The target is the nitrogen fixation protein NifX from Frankiaceae.

Target sequence: MLKIAFATGDGSAVDQHFGWCRRFDVYEVGPQGYRLYETRELGPAEEDEEDKIASRLAAVTDCAILNVSDIGGTAAAKVIKAQIYPMKVAKGTAIDGLLTKFVDVLAGSPPPWLRKILRAHSPQEAPAWTPATTGSSASDSATSTPTTMGGTA

Starting minibinder sequence: SPQAERDAFVRKILDFLEEVLDELDAYGKEFAKARIAELRRRVREVREAGRANGGRFTQSMQDRAGQLVSDVAELYEKVVLGRN

This is the structural model for those sequences.
Amino acid sequence: MLKIAFATGDGSAVDQHFGWCRRFDVYEVGPQGYRLYETRELGPAEEDEEDKIASRLAAVTDCAILNVSDIGGTAAAKVIKAQIYPMKVAKGTAIDGLLTKFVDVLAGSPPPWLRKILRAHSPQEAPAWTPATTGSSASDSATSTPTTMGGTA
Amino acid sequence: SPQAERDAFVRKILDFLEEVLDELDAYGKEFAKARIAELRRRVREVREAGRANGGRFTQSMQDRAGQLVSDVAELYEKVVLGRN
């Protein structure tokens, strides 16, 4: 599953410029479908360009792909540096249409560029996705991982 | 150093852009030919600007490379994913 962000005013279409965006809808997308993960609302854009970019970037830092209707070069460079890949789509492009295309591509043979993105966001060369990855290490032994990982919070 | 890291990063972006443009060109879509040529020219211009600046990339040149990623991604969506 990849996290894919959509810059949107009302959740139906990509219609926001990255630097002025007040809302990102984040979806989890995989070869078997997609689901809304989170709607992320932001306050008004800051006056300072660096602060504006930083707040928008922070809202999508866990995403692999970012869909916007426009993005400036400074912002695009920072987004790529964070290993988030911006896609500029025509203003008003329907989000459900894009999601369907991402699912179809992930279910089939992804084009070379999307394969590079998938490799960059793959946690490891684990076996095929199984439900066991959602809370267990892929061990034959009992999964005690939650207690092992509980050192932080 | 931060300058050396920027230089390496911008070169990596430009190399990546050339690879994607080669991929798009191979699709042979007539409607994209002029845009691919324009984008290749802009990639060459950023590369030459770095060369003319002693092999160093400024923040402005990095921003130009970022804009090119966005513009190439837009074309990629139209050529590969198919858009209305």

All structures and outcomes here are computed rather than measured, with each edit's effect inferred from how a structure prediction model scores the interface.

What happens when D63H puts histidine in place of aspartate on the binder's helix 3?

Result: The variant is inferior by the score, so the starting design remains the parent sequence. D63 hydrogen-bonds to target T74, a bond histidine may not reproduce, though the variant cannot be placed reliably enough to tell.

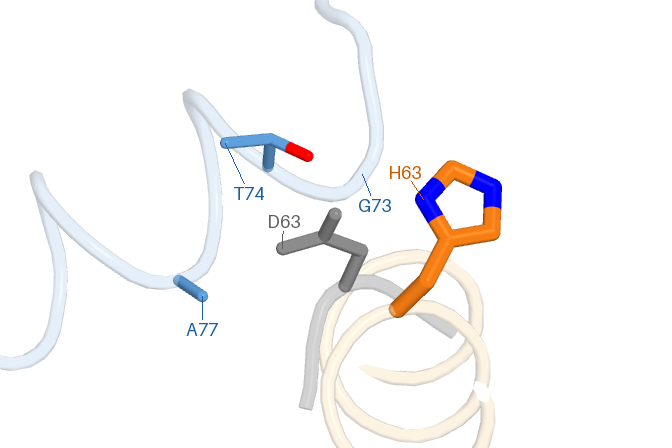
D63H near target G73, T74 and A77, with the old side chain gray, the new one orange and target residues blue. The close-ups each come from a single predicted structure, whose polar contacts are dashed; only those that persist from model to model count as bonds in the text.

Can isoleucine serve on both helix 1 and helix 3, as F16I/A73I?

Result: The pair is expected to reduce affinity and is dropped. In the parent sequence, F16 rests against target W113 and K116, and A73 against target M87 and W113. The variant's binding mode is uncertain, so neither edit can be singled out.

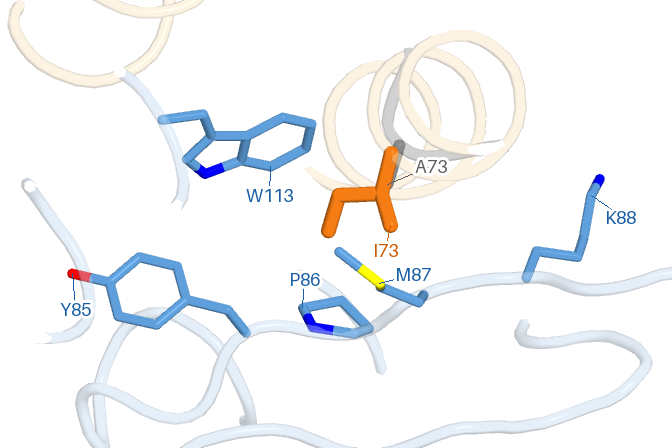
A73I laid onto the earlier pose, beside target M87 and W113.

Suppose two small residues on helix 3 grow, with G66V/A73M?

Result: This variant is far superior by the score and becomes the parent sequence. Glycine only grazed the target, whereas V66 packs against target A76 and A77. M73 keeps alanine's partners, target M87 and W113. The binder shifts, bringing its E77 and L81 onto target M87 and moving its E23 from target P112 to P111. Better filling of nonpolar space is a plausible cause, but the credit belongs to the pair.

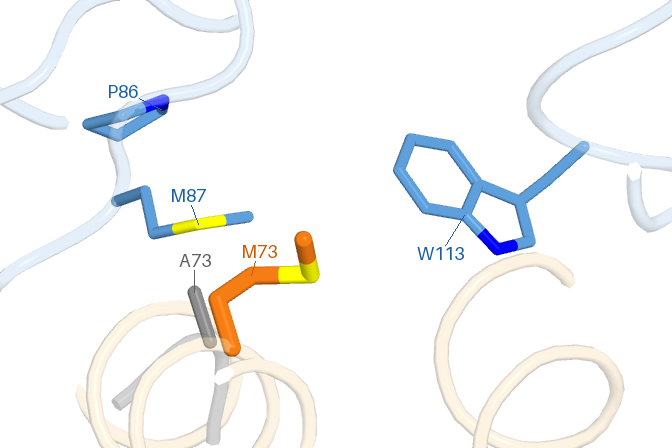
A73M with target P86, M87 and W113.

How does the binder take E19F/E74D, which alters acidic residues on helices 1 and 3?

Result: A large reduction in affinity is expected, and the parent sequence stands. Phenylalanine cannot form the salt bridge that E19 makes with target K116. Since E74 only brushes target K88, the lost bridge is the likelier cause, although no dependable pose confirms it.

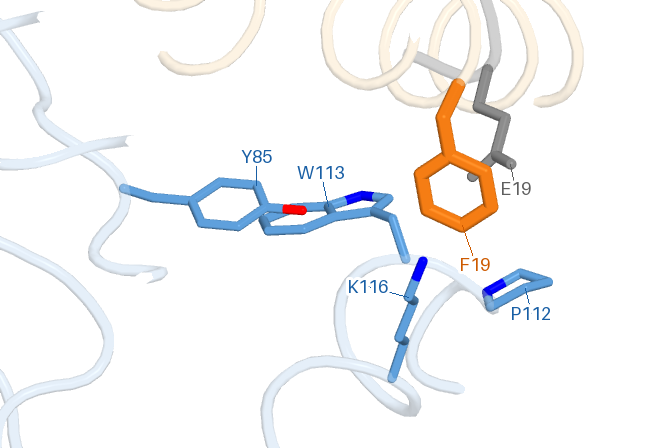
E19F near target Y85, P112, W113 and K116.

What if helix 3 gives up one tyrosine and acquires another, through Y76M/L81Y?

Result: By the score, this is far inferior, and neither edit is kept. Binder position 76 leaves target W113 for Y85. Position 81 keeps target M87 but trades K101 and F102 for V89 and L98, losing its backbone hydrogen bond to K101. The whole binder moves, and although helix 1 picks up other contacts, its F16 and V20 also leave target W113. Abandoning that tryptophan probably costs a great deal.

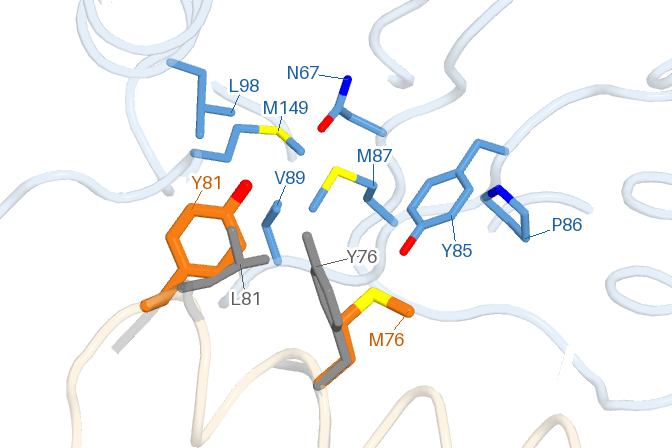
Y76M/L81Y near target Y85, M87, V89 and L98, with the old binder laid onto the new pose.

How about a shorter acid on helix 1 and a branched side chain on helix 3, E19D/M73I?

Result: Affinity is expected to fall sharply, so the parent sequence is retained. The new contacts cannot be modelled with confidence. Aspartate may be too short for E19's salt bridge to target K116, and isoleucine may fit against target M87 and W113 less readily than flexible methionine.

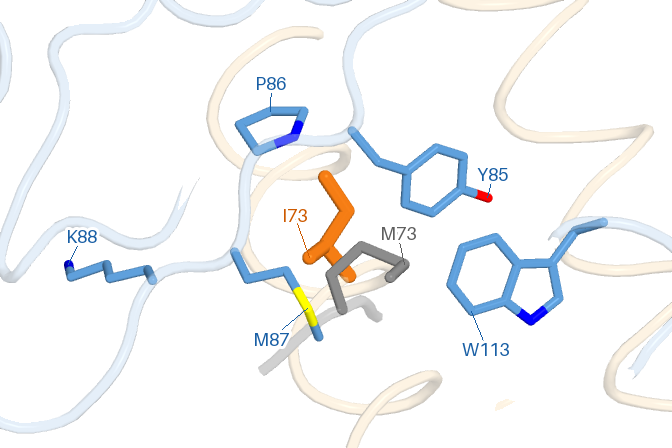
M73I among target Y85, P86, M87, K88 and W113.

What follows from E77L, which makes a charged position on helix 3 hydrophobic?

Result: The variant is far inferior by the score and is set aside. E77 touches target M87 and V89, while leucine reaches only M87, and binder L81 loses its own contact with that methionine. Glutamate's methylene groups can pack too, and they apparently suit this spot better than a forked, nonpolar tip.

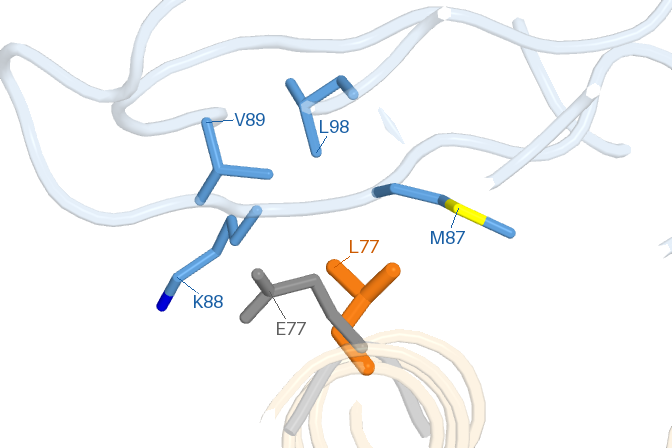
E77L beside target M87, K88, V89 and L98.

And if Y76F removes a single hydroxyl from helix 3?

Result: This edit is expected to enhance affinity, and it joins the parent sequence. Where tyrosine contacted target W113, phenylalanine meets M87, P111 and W113. Binder E23 also gains packing against target P112 and W113, plus a hydrogen bond to the W113 backbone. Without its polar hydroxyl, the ring seems to settle more fully into this nonpolar patch.

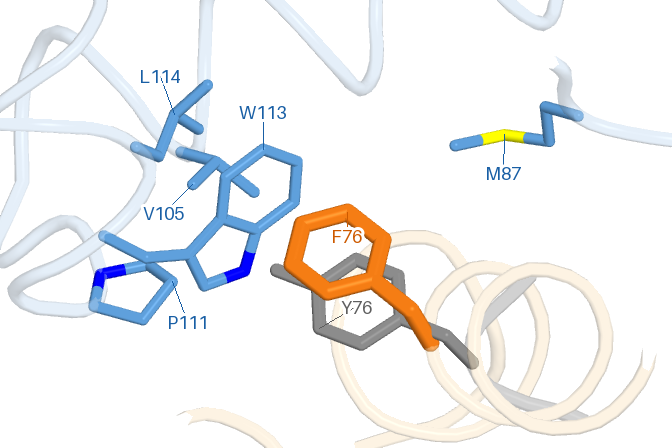
Y76F with target M87, V105, P111, W113 and L114.

Can two glutamates, on helices 1 and 3, give way to shorter residues in E23V/E77D?

Result: The score rates this far inferior, and both glutamates stay. V23 touches target P111 and W113 in place of P112 and W113, and cannot make the hydrogen bond to the W113 backbone. D77 still meets target M87, but binder F76 loses that residue and binder F9 loses target A77. The cost may be spread across these losses.

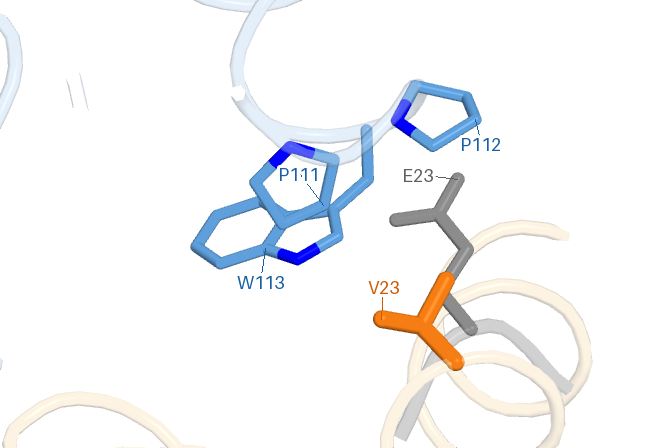
E23V next to target P111, P112 and W113.

What do two new aromatic rings on helix 3 do, in E74Y/E77F?

Result: They are expected to reduce affinity greatly and are not carried forward. Y74, like the glutamate before it, hardly reaches target K88. F77 adds target F102 and W113 to the existing M87 contact, but binder F76 and L81 both lose M87, and binder E23 loses its hydrogen bond. The ring at 77 appears to gain its contacts at its neighbours' expense.

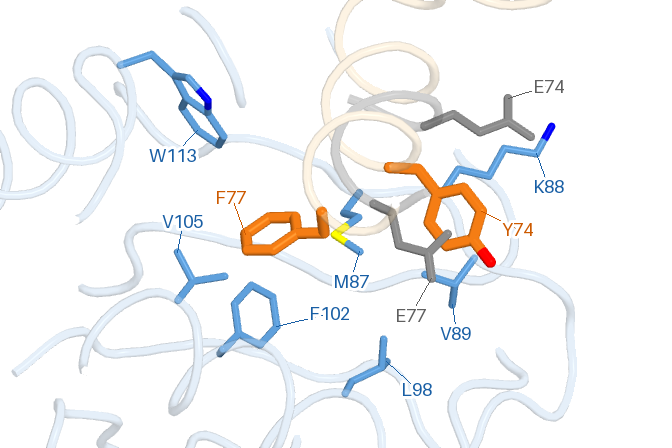
E74Y/E77F near target M87, K88, F102 and W113.

Where does V66L/L81Y lead, enlarging two well-separated residues on helix 3?

Result: It leads to a variant far inferior by the score, leaving the parent sequence unchanged. V66 sits against target A76 and A77, while L81 contacts target M87, K101, F102 and V105 and makes a backbone hydrogen bond to K101. Either larger residue could crowd its site, but the prediction offers no trustworthy arrangement to inspect.

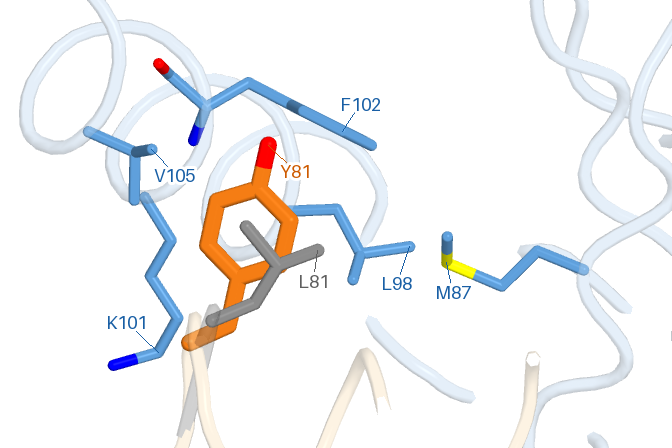
L81Y laid onto the earlier pose, with target M87, L98, K101, F102 and V105.

How does a larger ring fare on helix 3, with F76W?

Result: Tryptophan is inferior by the score, so phenylalanine stays. W76 retains target M87, P111 and W113 and adds F102 and L114, yet binder L81 comes away from target M87. Touching more residues need not mean fitting better, and the extra bulk may disturb the packing nearby.

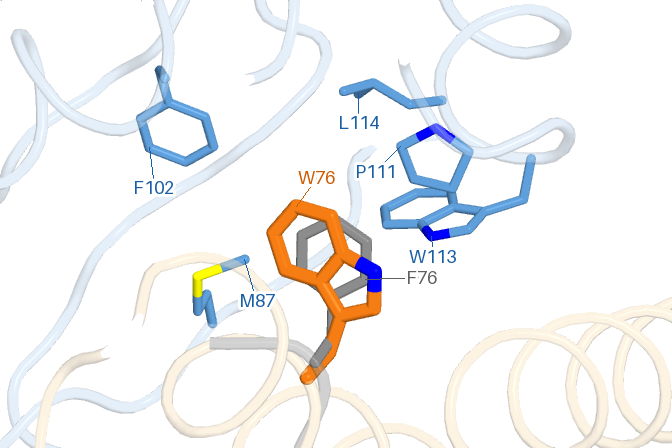
F76W among target M87, F102, P111, W113 and L114.

What about the same exchange on helix 1, F9W?

Result: Reduced affinity is expected, and the edit is dropped. Both rings lie against target A77, I80 and K81, so the contacts do not explain the difference.

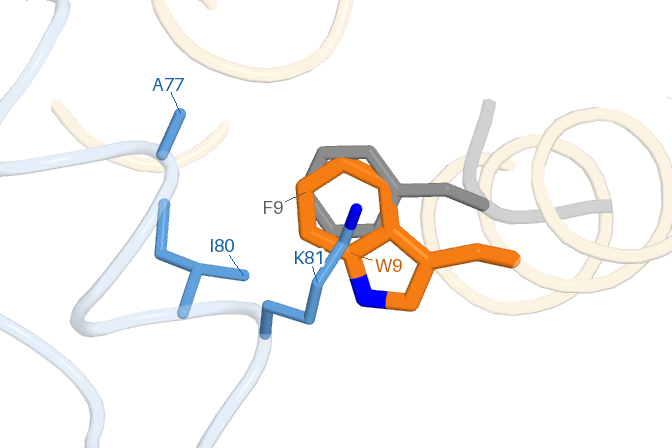
F9W beside target A77, I80 and K81.

Suppose I13V/L81W trims a side chain on helix 1 and enlarges one on helix 3?

Result: This combination is far inferior by the score and is rejected. I13 packs against target I80, whereas valine merely skims target A77. W81 keeps target M87, K101 and F102 but lacks leucine's V105 contact and backbone hydrogen bond to K101. Binder M73 and E77 also lose target M87, and binder V80 loses target V105. A gap at one site and crowding at the other could both contribute.

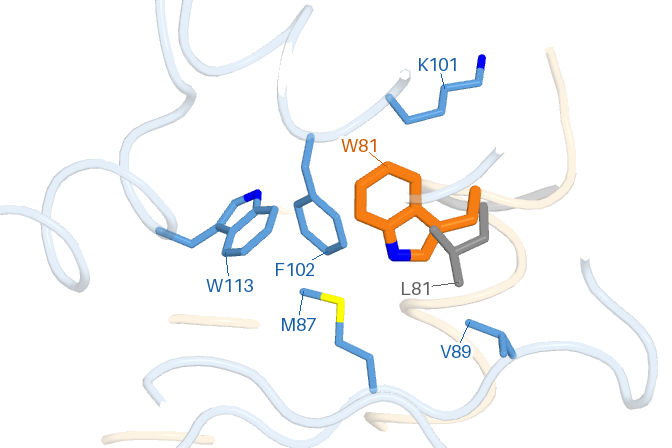
L81W near target M87, K101 and F102, with the old binder laid onto the new pose.

What does a longer, more flexible side chain do on helix 3, with V66M alone?

Result: It is expected to reduce affinity substantially, and valine is retained. Methionine keeps target A76 and A77 and also reaches I80, but farther along the helix, binder F76 loses target M87. The two target alanines probably allow a close approach that suits a compact residue, with a longer one altering how the helix sits.

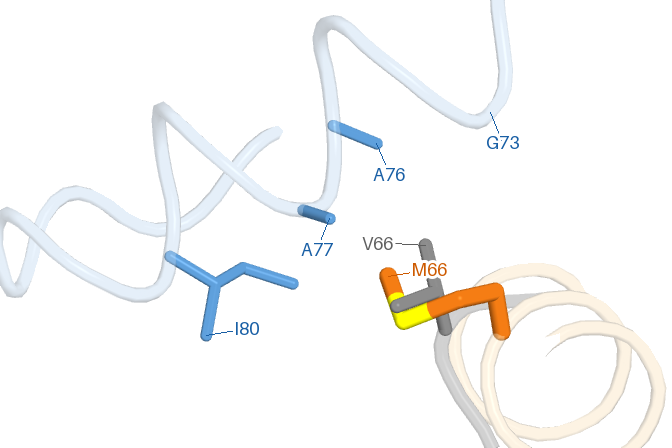
V66M with target G73, A76, A77 and I80.

What happens when neighbours on helix 3 swap polar and nonpolar character, in V69H/S70L?

Result: The variant is superior by the score, and both edits enter the parent sequence. H69 packs against target I80, as valine did. S70 had no consistent partner, while L70 reaches target I71, A76 and P86. Meanwhile, binder E23 loses its packing and hydrogen bond with target W113, and binder L81 loses target M87. Leucine's new nonpolar contacts may outweigh those losses, though neither edit is tested alone.

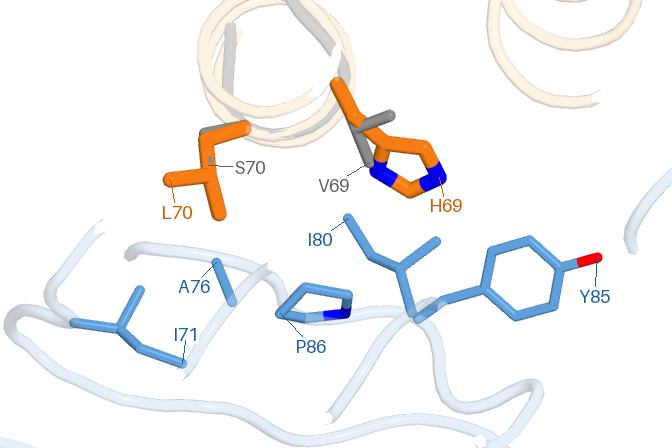
V69H/S70L near target I71, A76, I80, Y85 and P86.

The best design overall carries G66V/V69H/S70L/A73M/Y76F. It is far superior to the start by the score, and its interface is predicted with confidence.

Final sequence: SPQAERDAFVRKILDFLEEVLDELDAYGKEFAKARIAELRRRVREVREAGRANGGRFTQSMQDRAVQLHLDVMELFEKVVLGRN

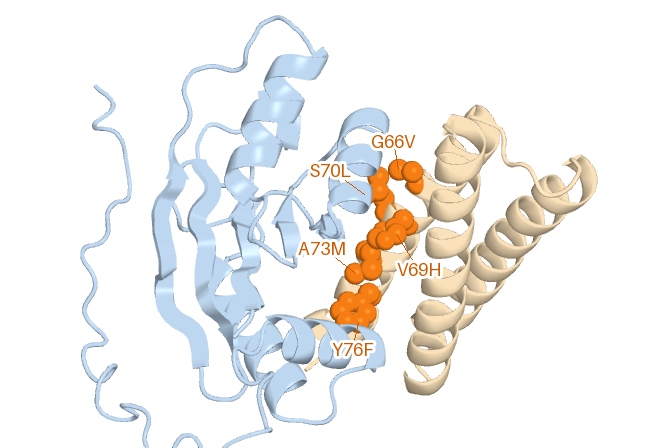
The whole final complex, with the target pale blue, the binder pale orange and side chains that differ from the start as orange spheres.

So what does NifX want from a binder? The predictions favor a largely nonpolar face on helix 3, with each side chain sized to its site. That means compact V66 against target A76 and A77, L70 against target I71, A76 and P86, and flexible M73 against target W113, with binder H69 accommodated at target I80. These residues arrive in pairs, so their separate contributions are uncertain. The clearest preference is at binder position 76, where phenylalanine, against target M87, P111 and W113, outranks both tyrosine and tryptophan. Near the helix's end, the predictions favor keeping E77 against target M87 and V89, and L81 against target K101, F102 and V105.

On helix 1, the favored design sets F9 and I13 around target I80, and F16 and V20 against target W113. Binder E19 supplies the salt bridge to target K116, and binder E23 rests on target P112.

The predictions argue against histidine at binder position 63, extra bulk at 9, 66 or 76, and leucine at 77. Variants with aromatics at 81, isoleucine at 73, or other replacements of the glutamates at 19, 23 and 77 also rank lower, though always alongside a second edit. Overall, they favor filling space beside very small residues over enlarging side chains that already pack well.